The binder, an 85-residue helical minibinder, covers two patches of ribosome-binding factor A: one face of a helix near the C-terminus and an exposed part of a β-sheet. All structures and binding effects here are computed and would need confirming by experiment.

Target sequence: MKKKSSRLIRINEEIKKELSNLIRTELKDPRVNPMTTVVNVHTTSDLKHCKVFISVLGNEEDKEETVNALNKASSFIRTEIARLINLRNTPELKFIKDDSIEQSIHMSKIIDEISKKDE

Starting binder: QSAYEQALEAIVEILRSAKTPALRREARRELLAGSARMFGAPDPLYGRLSFVNTLLRLAGRVKAPERTRRMLRRMKRDAEREIAQ

Modelled complex:
Amino acid sequence: MKKKSSRLIRINEEIKKELSNLIRTELKDPRVNPMTTVVNVHTTSDLKHCKVFISVLGNEEDKEETVNALNKASSFIRTEIARLINLRNTPELKFIKDDSIEQSIHMSKIIDEISKKDE
Amino acid sequence: QSAYEQALEAIVEILRSAKTPALRREARRELLAGSARMFGAPDPLYGRLSFVNTLLRLAGRVKAPERTRRMLRRMKRDAEREIAQ
């Protein structure tokens, strides 16, 4: 299990790095917001699926449009990643909106508010 | 109800179940540290699992209602399933 976990960590890091580069420099789709960031990724242990968590600057409509465009381009992106990382069987990519910054702020606020009221 | 919303509900129940100010301060500290680790984790799904385990430990420490502990155990199983899929 440790060897698989270390391998998955390395694969995730490589996918994250190459996706970040590709989105920044190679994708010219106008529906993809230029302020799009790959936050983190999760690849299944069988290496068949990779969830890509992305942060998009903008309102909810901008975020949804970017995520949809990335998912529509996922086969092209997968092919480019396969070349760059030299993986024989590159996982299928699914792009997911990442709300973690907003969620982190909101969760901290709730913790503090409830703790304060119980004083 | 999303996993995020379930985690918020558990947080509220944990803090409200803490019987003493000292226990509430301890729970607050642990919850803030745990959430920071979750949101900063390099793998979001493992980060979420780790936080659910923190919530389970704290729920036990403050003797949160059984309904809250059952919800957290389901959340743990769901997180483990999602990691495998």

Binder helices 1 and 2 lie against the target helix, around M107 and I111. The loop after helix 2, the start of helix 3 and the end of helix 4 meet the sheet at target N40, H42 and F53. Each step substitutes binder residues in the template, the best design so far.

## Step 1: R28H + L31A

With R28H + L31A in place, the binder is predicted to bind much worse. On helix 2, H28 trades a salt bridge to target D112 for a hydrogen bond, while A31 hardly reaches target I111, which leucine covered. Weaker charge pairing and lost hydrophobic cover may both contribute.

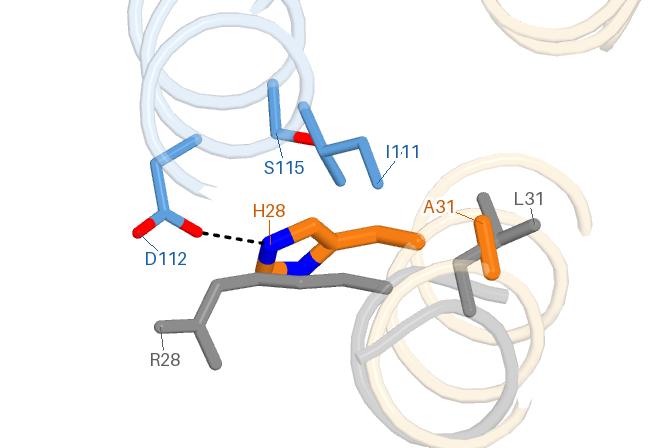
R28H + L31A beside target I111, D112 and S115, with old side chains gray, new ones orange and target residues blue. Here and below, any dashes link polar atoms that lie close in one sampled model; some don't hold up in repeat predictions, and the text doesn't count them.

## Step 2: R28E + L31G

The R28E + L31G variant's modelled engagement fades sharply. E28 puts a negative charge beside target D112, and G31, a poor helix former, leaves target I111 largely uncovered. Binder I11, M38 and F39 also lose target M107.

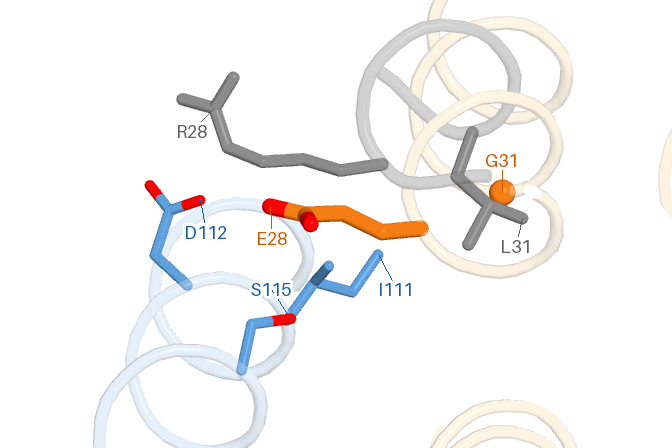
R28E + L31G with target I111, D112 and S115.

## Step 3: R28T + P44I

Once R28T + P44I is made, the binder is expected to grip more tightly. T28 gives up the salt bridge but still rests on target S115. I44, opening helix 3, meets target N40 and F53 as proline did, perhaps with a better hydrophobic fit, and binder P42 gains a backbone hydrogen bond to N40.

The pair becomes the template. The salt bridge looks dispensable, which casts suspicion on the earlier shortening of L31.

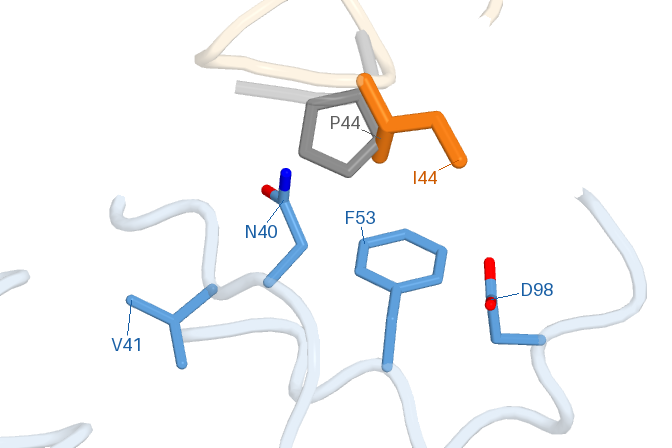
P44I with target N40, V41, F53 and D98.

## Step 4: R24A + D43P

With R24A + D43P, predicted binding is far worse, and no reliable pose emerges. In the template, R24 on helix 2 forms a salt bridge with target D118, and loop residue D43 hydrogen-bonds to target H42. Neither new side chain can do the same, and proline may also distort the loop.

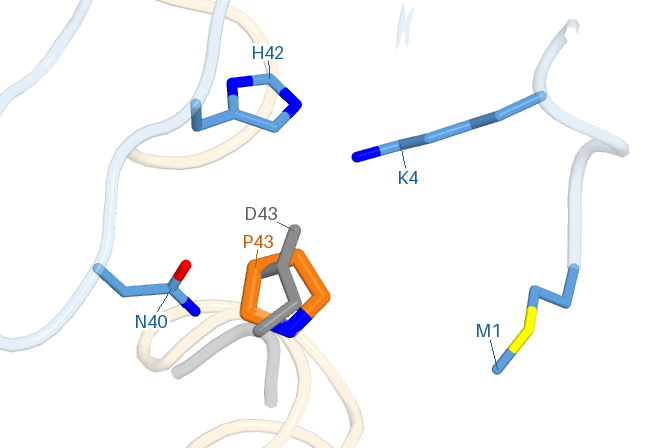
D43P with target M1, K4, N40 and H42.

## Step 5: R24H + E82Q

The R24H + E82Q variant's computed engagement holds about steady. H24 replaces the salt bridge to target D118 with a hydrogen bond and touches target S115. Q82, on helix 4, keeps the backbone hydrogen bond to target K51. Neither original charge appears essential, and the template stays.

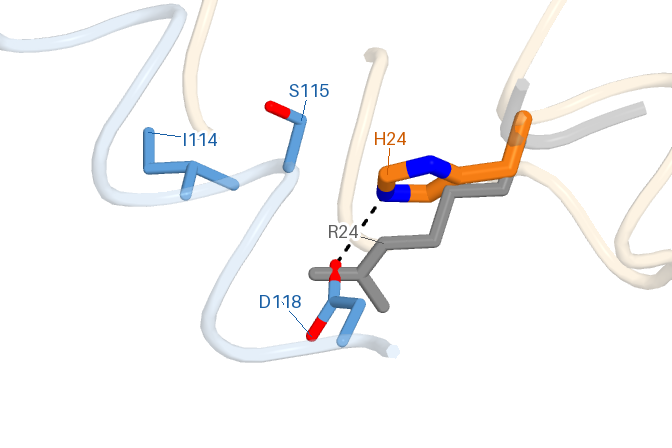
R24H with target I114, S115 and D118.

## Step 6: Y46F + E82Q

After Y46F + E82Q, the predicted grip is much looser. F46, on helix 3, still lies against target H42, but binder F39 loses target M107 and binder P42 its bond to target N40. Since E82Q was tolerated alongside R24H, the missing tyrosine hydroxyl is the likelier cause, though the contacts show no role for it.

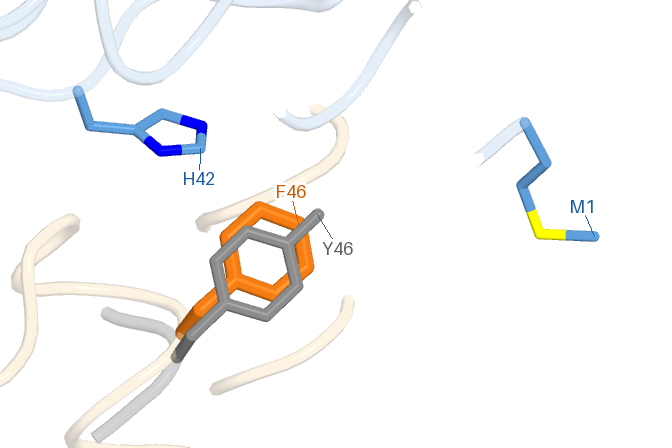
Y46F with target M1 and H42.

## Step 7: R24I + F39W

With R24I + F39W, the binder is modelled to bind far less well. I24 cannot pair with the charge on target D118. At the end of helix 2, W39 gains a hydrogen bond to target S104 but loses phenylalanine's contacts with target Q103 and M107. The larger ring may fit this surface poorly.

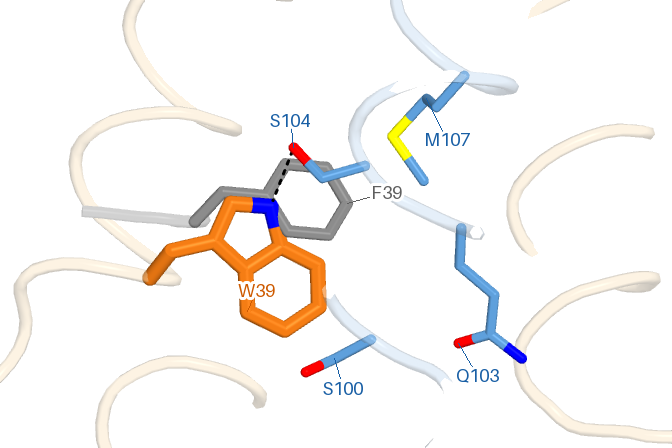
F39W with target S100, Q103, S104 and M107.

## Step 8: F39L + R48A

Predicted engagement drops steeply for F39L + R48A. L39 reaches target I101 but, like tryptophan, lets go of Q103 and M107. A48, on helix 3, loses only arginine's glancing contact with target F53. Phenylalanine's shape, beyond its hydrophobicity, may be what suits position 39.

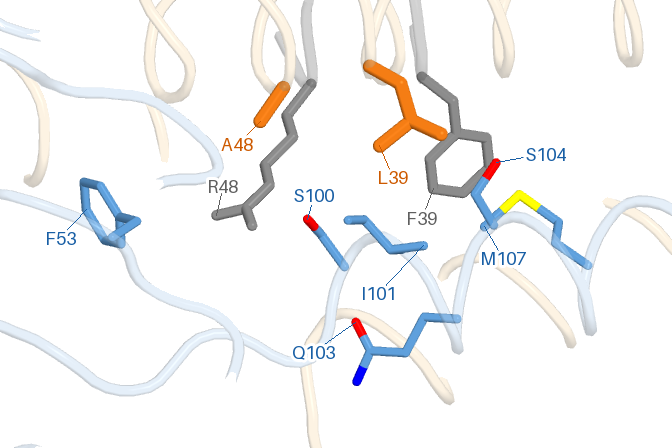
F39L + R48A with target F53, S100, I101, Q103, S104 and M107.

## Step 9: Y4F + I83V

Once Y4F + I83V is made, the modelled grip tightens. On helix 1, F4 gives up tyrosine's hydrogen bonds and packs against target Q103, H106 and M107. On helix 4, V83 keeps the backbone hydrogen bond to target H42 and adds packing there. Closer nonpolar fit may outweigh the lost bonds, though neither substitution can be credited alone. Both join the template.

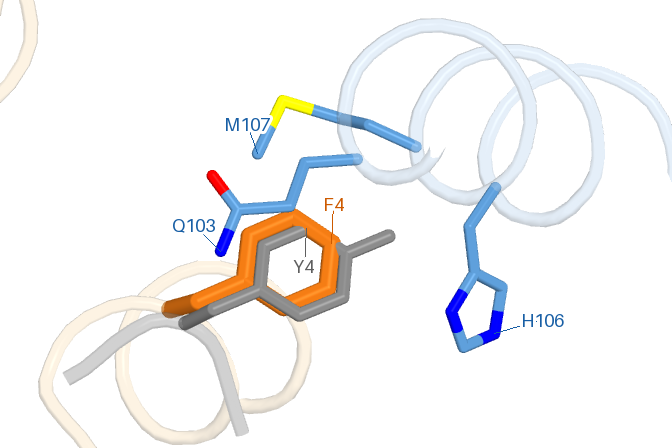
Y4F with target Q103, H106 and M107.

## Step 10: L31F + V83A

With L31F + V83A, computed binding is much worse, with no dependable pose. Phenylalanine may crowd target I111 where leucine fitted, while alanine offers target H42 less surface than valine.

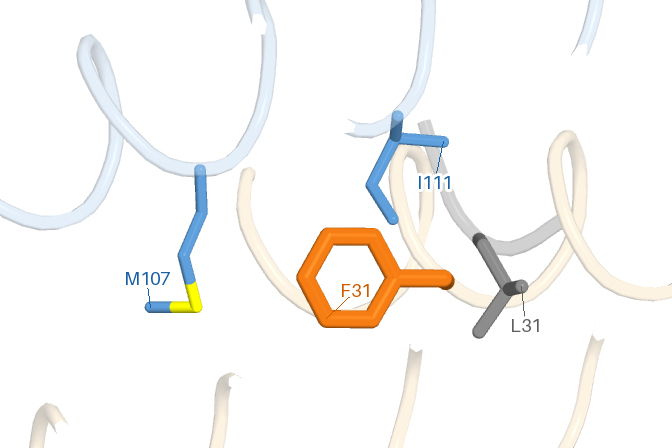
L31F with target M107 and I111.

## Step 11: L8V + I11Q

The L8V + I11Q variant's predicted engagement falls far, and the pose shifts. On helix 1, V8 leaves target M107 and I110 for Q103, while Q11 keeps M107 but loses I111. A shorter side chain and a polar one probably match this hydrophobic stripe poorly.

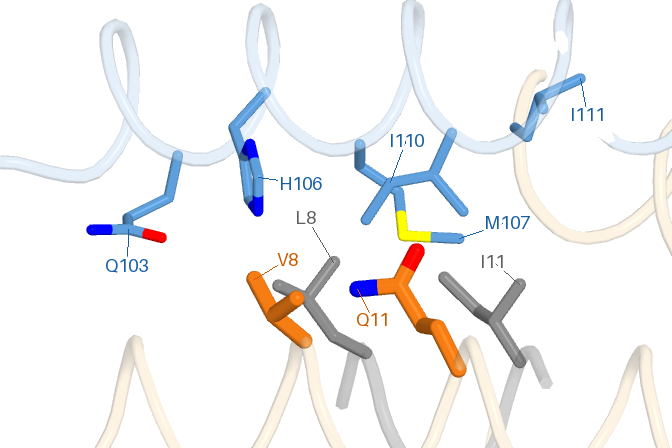
L8V + I11Q with target Q103, H106, M107, I110 and I111.

## Step 12: F4R + R16K

After F4R + R16K, the expected grip is far weaker and the pose uncertain. R16, on helix 1, only grazed target I114, and lysine retains its charge. The likelier problem is replacing the ring beside target M107 with a flexible, charged chain.

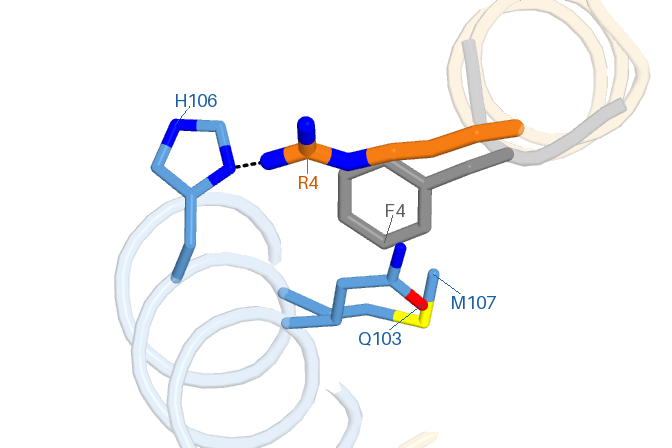
F4R with target Q103, H106 and M107.

## Step 13: L45R + Q85L

With L45R + Q85L, predicted binding is much poorer. L45, on helix 3, lay against target H42 and F53; arginine only brushes H42, and binder A41 and D43 lose their hydrogen bonds to the sheet. The terminal Q85 had little contact to lose, so a charge on this aromatic patch is the more plausible cause.

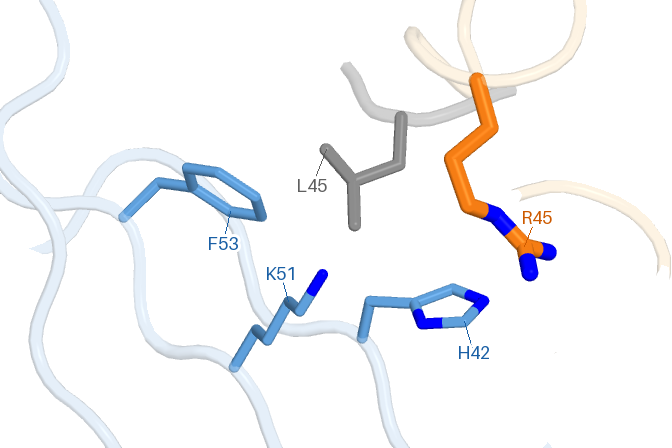
L45R with target H42, K51 and F53.

## Step 14: F4S + Y46K

Modelled engagement declines sharply for F4S + Y46K, and no trustworthy pose is found. Each patch loses a binder ring: serine is too small to span target Q103, H106 and M107, and lysine offers target H42 no flat face. Either could be responsible.

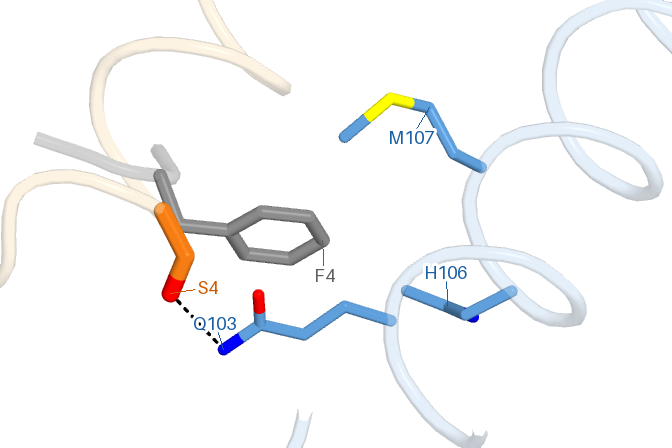
F4S with target Q103, H106 and M107.

## Step 15: P42M + V83H

Once P42M + V83H is made, the binder is predicted to hold far more loosely. In the loop, M42 keeps its backbone bond to target N40 and reaches target E13. H83 leaves target H42 for target K4, and binder D43 and Y46 stop packing on H42. The new peripheral contacts apparently cannot compensate.

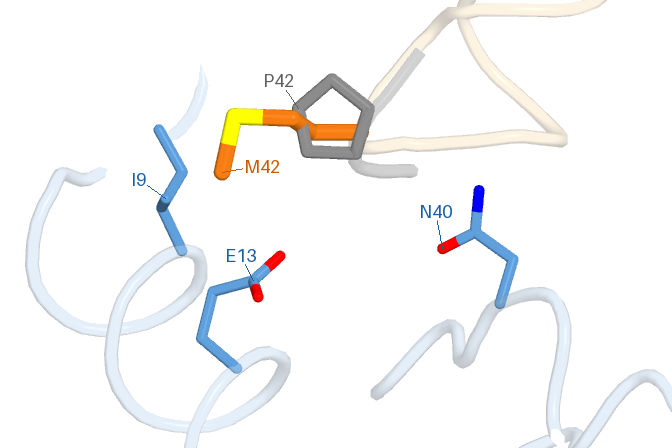
P42M with target I9, E13 and N40.

## Step 16: Y46F + R48A

With Y46F + R48A, the binder is expected to bind worse. F46 still meets target H42, and A48 loses just a faint touch on target F53, so the contacts explain little. Both substitutions have now appeared in two unfavorable pairs, but never alone.

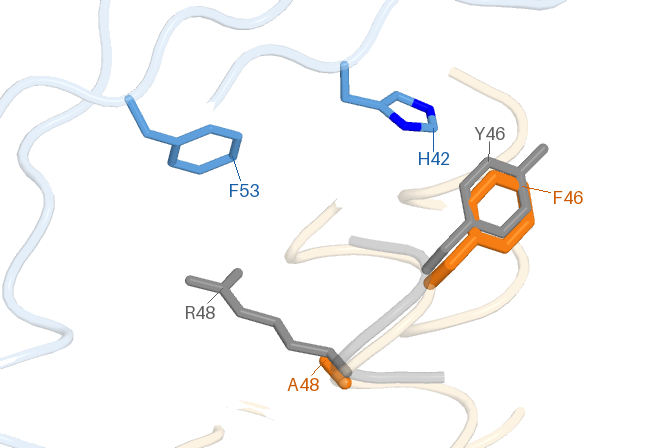
Y46F + R48A with target H42 and F53.

## Step 17: R16E + F39L

The R16E + F39L variant's computed engagement weakens greatly. E16 has no lasting target contact, and L39 again loses target Q103 and M107, keeping only S100 and S104. The repeat supports a preference for phenylalanine, although the charge reversal may contribute.

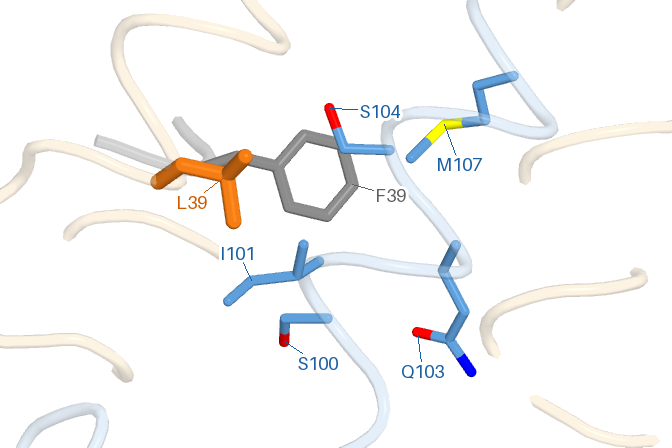
F39L with target S100, I101, Q103, S104 and M107.

## Step 18: R16Y + R48M

After R16Y + R48M, the predicted grip is much looser. Y16 gains packing on target I114, but M48 has no stable contact and binder L31 slips off target I111. The two arginines may help through overall charge or the binder's own fold; the contacts leave this open.

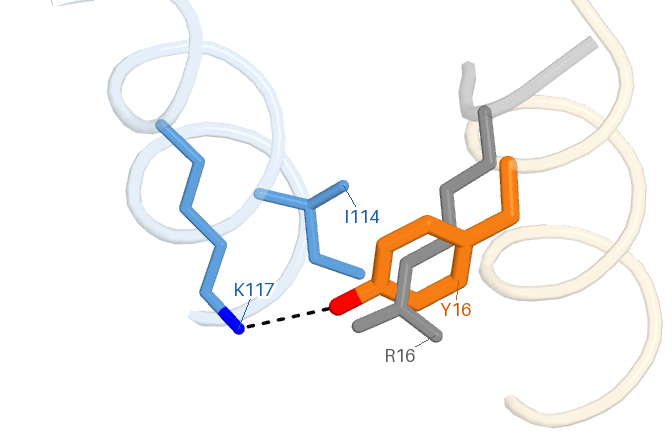
R16Y with target I114 and K117.

## Step 19: F4Y + I11V

With F4Y + I11V, modelled binding is far worse. Y4 regains its hydrogen bonds to target Q103, H106 and M107. V11 still touches target M107 and I111, but binder L31 and S35 lose I111 and M107 respectively. Earlier templates accommodated tyrosine, so the smaller valine may share the blame by loosening the packing.

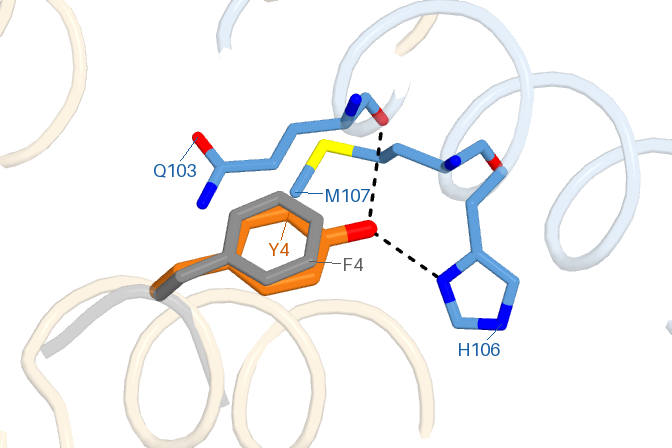
F4Y with target Q103, H106 and M107.

## What the target favors

The best design is the template from step 9, carrying Y4F + R28T + P44I + I83V. It is predicted to bind better than the starting binder, with a confidently modelled interface.

Final binder: QSAFEQALEAIVEILRSAKTPALRREATRELLAGSARMFGAPDILYGRLSFVNTLLRLAGRVKAPERTRRMLRRMKRDAEREVAQ

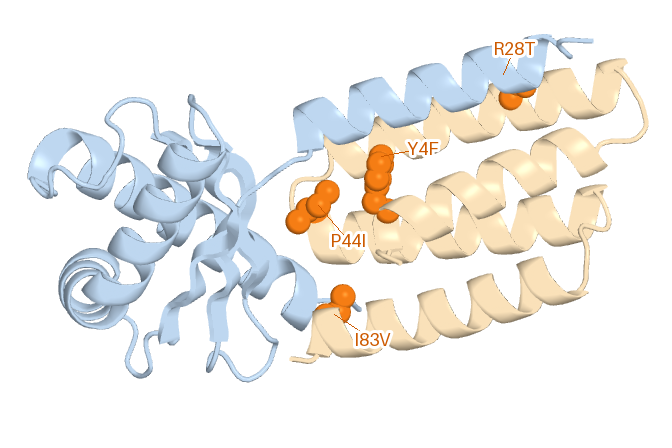
The final complex, with the target pale blue, the binder pale orange and side chains that differ from the start as orange spheres.

On the target helix, the predictions favor well-fitted hydrophobic cover of M107, I110, I111 and I114. The binder supplies phenylalanines at 4 and 39, leucines at 8, 15 and 31, and isoleucine at 11. Toward the rim, salt bridges to target D112 and D118 seem optional, and a small threonine serves at binder position 28.

On the sheet, they favor binder I44 and L45 over target F53, backbone hydrogen bonds to target N40, and binder D43, Y46 and V83 gathered around target H42.

The predictions disfavor charged or small polar side chains at binder positions 4, 11 and 45, resizing L31 or F39, and disturbing the loop at 42 and 43. Y46, R16 and R48 also seem best kept, for less evident reasons. Because substitutions always came in pairs, each single-position preference remains an inference.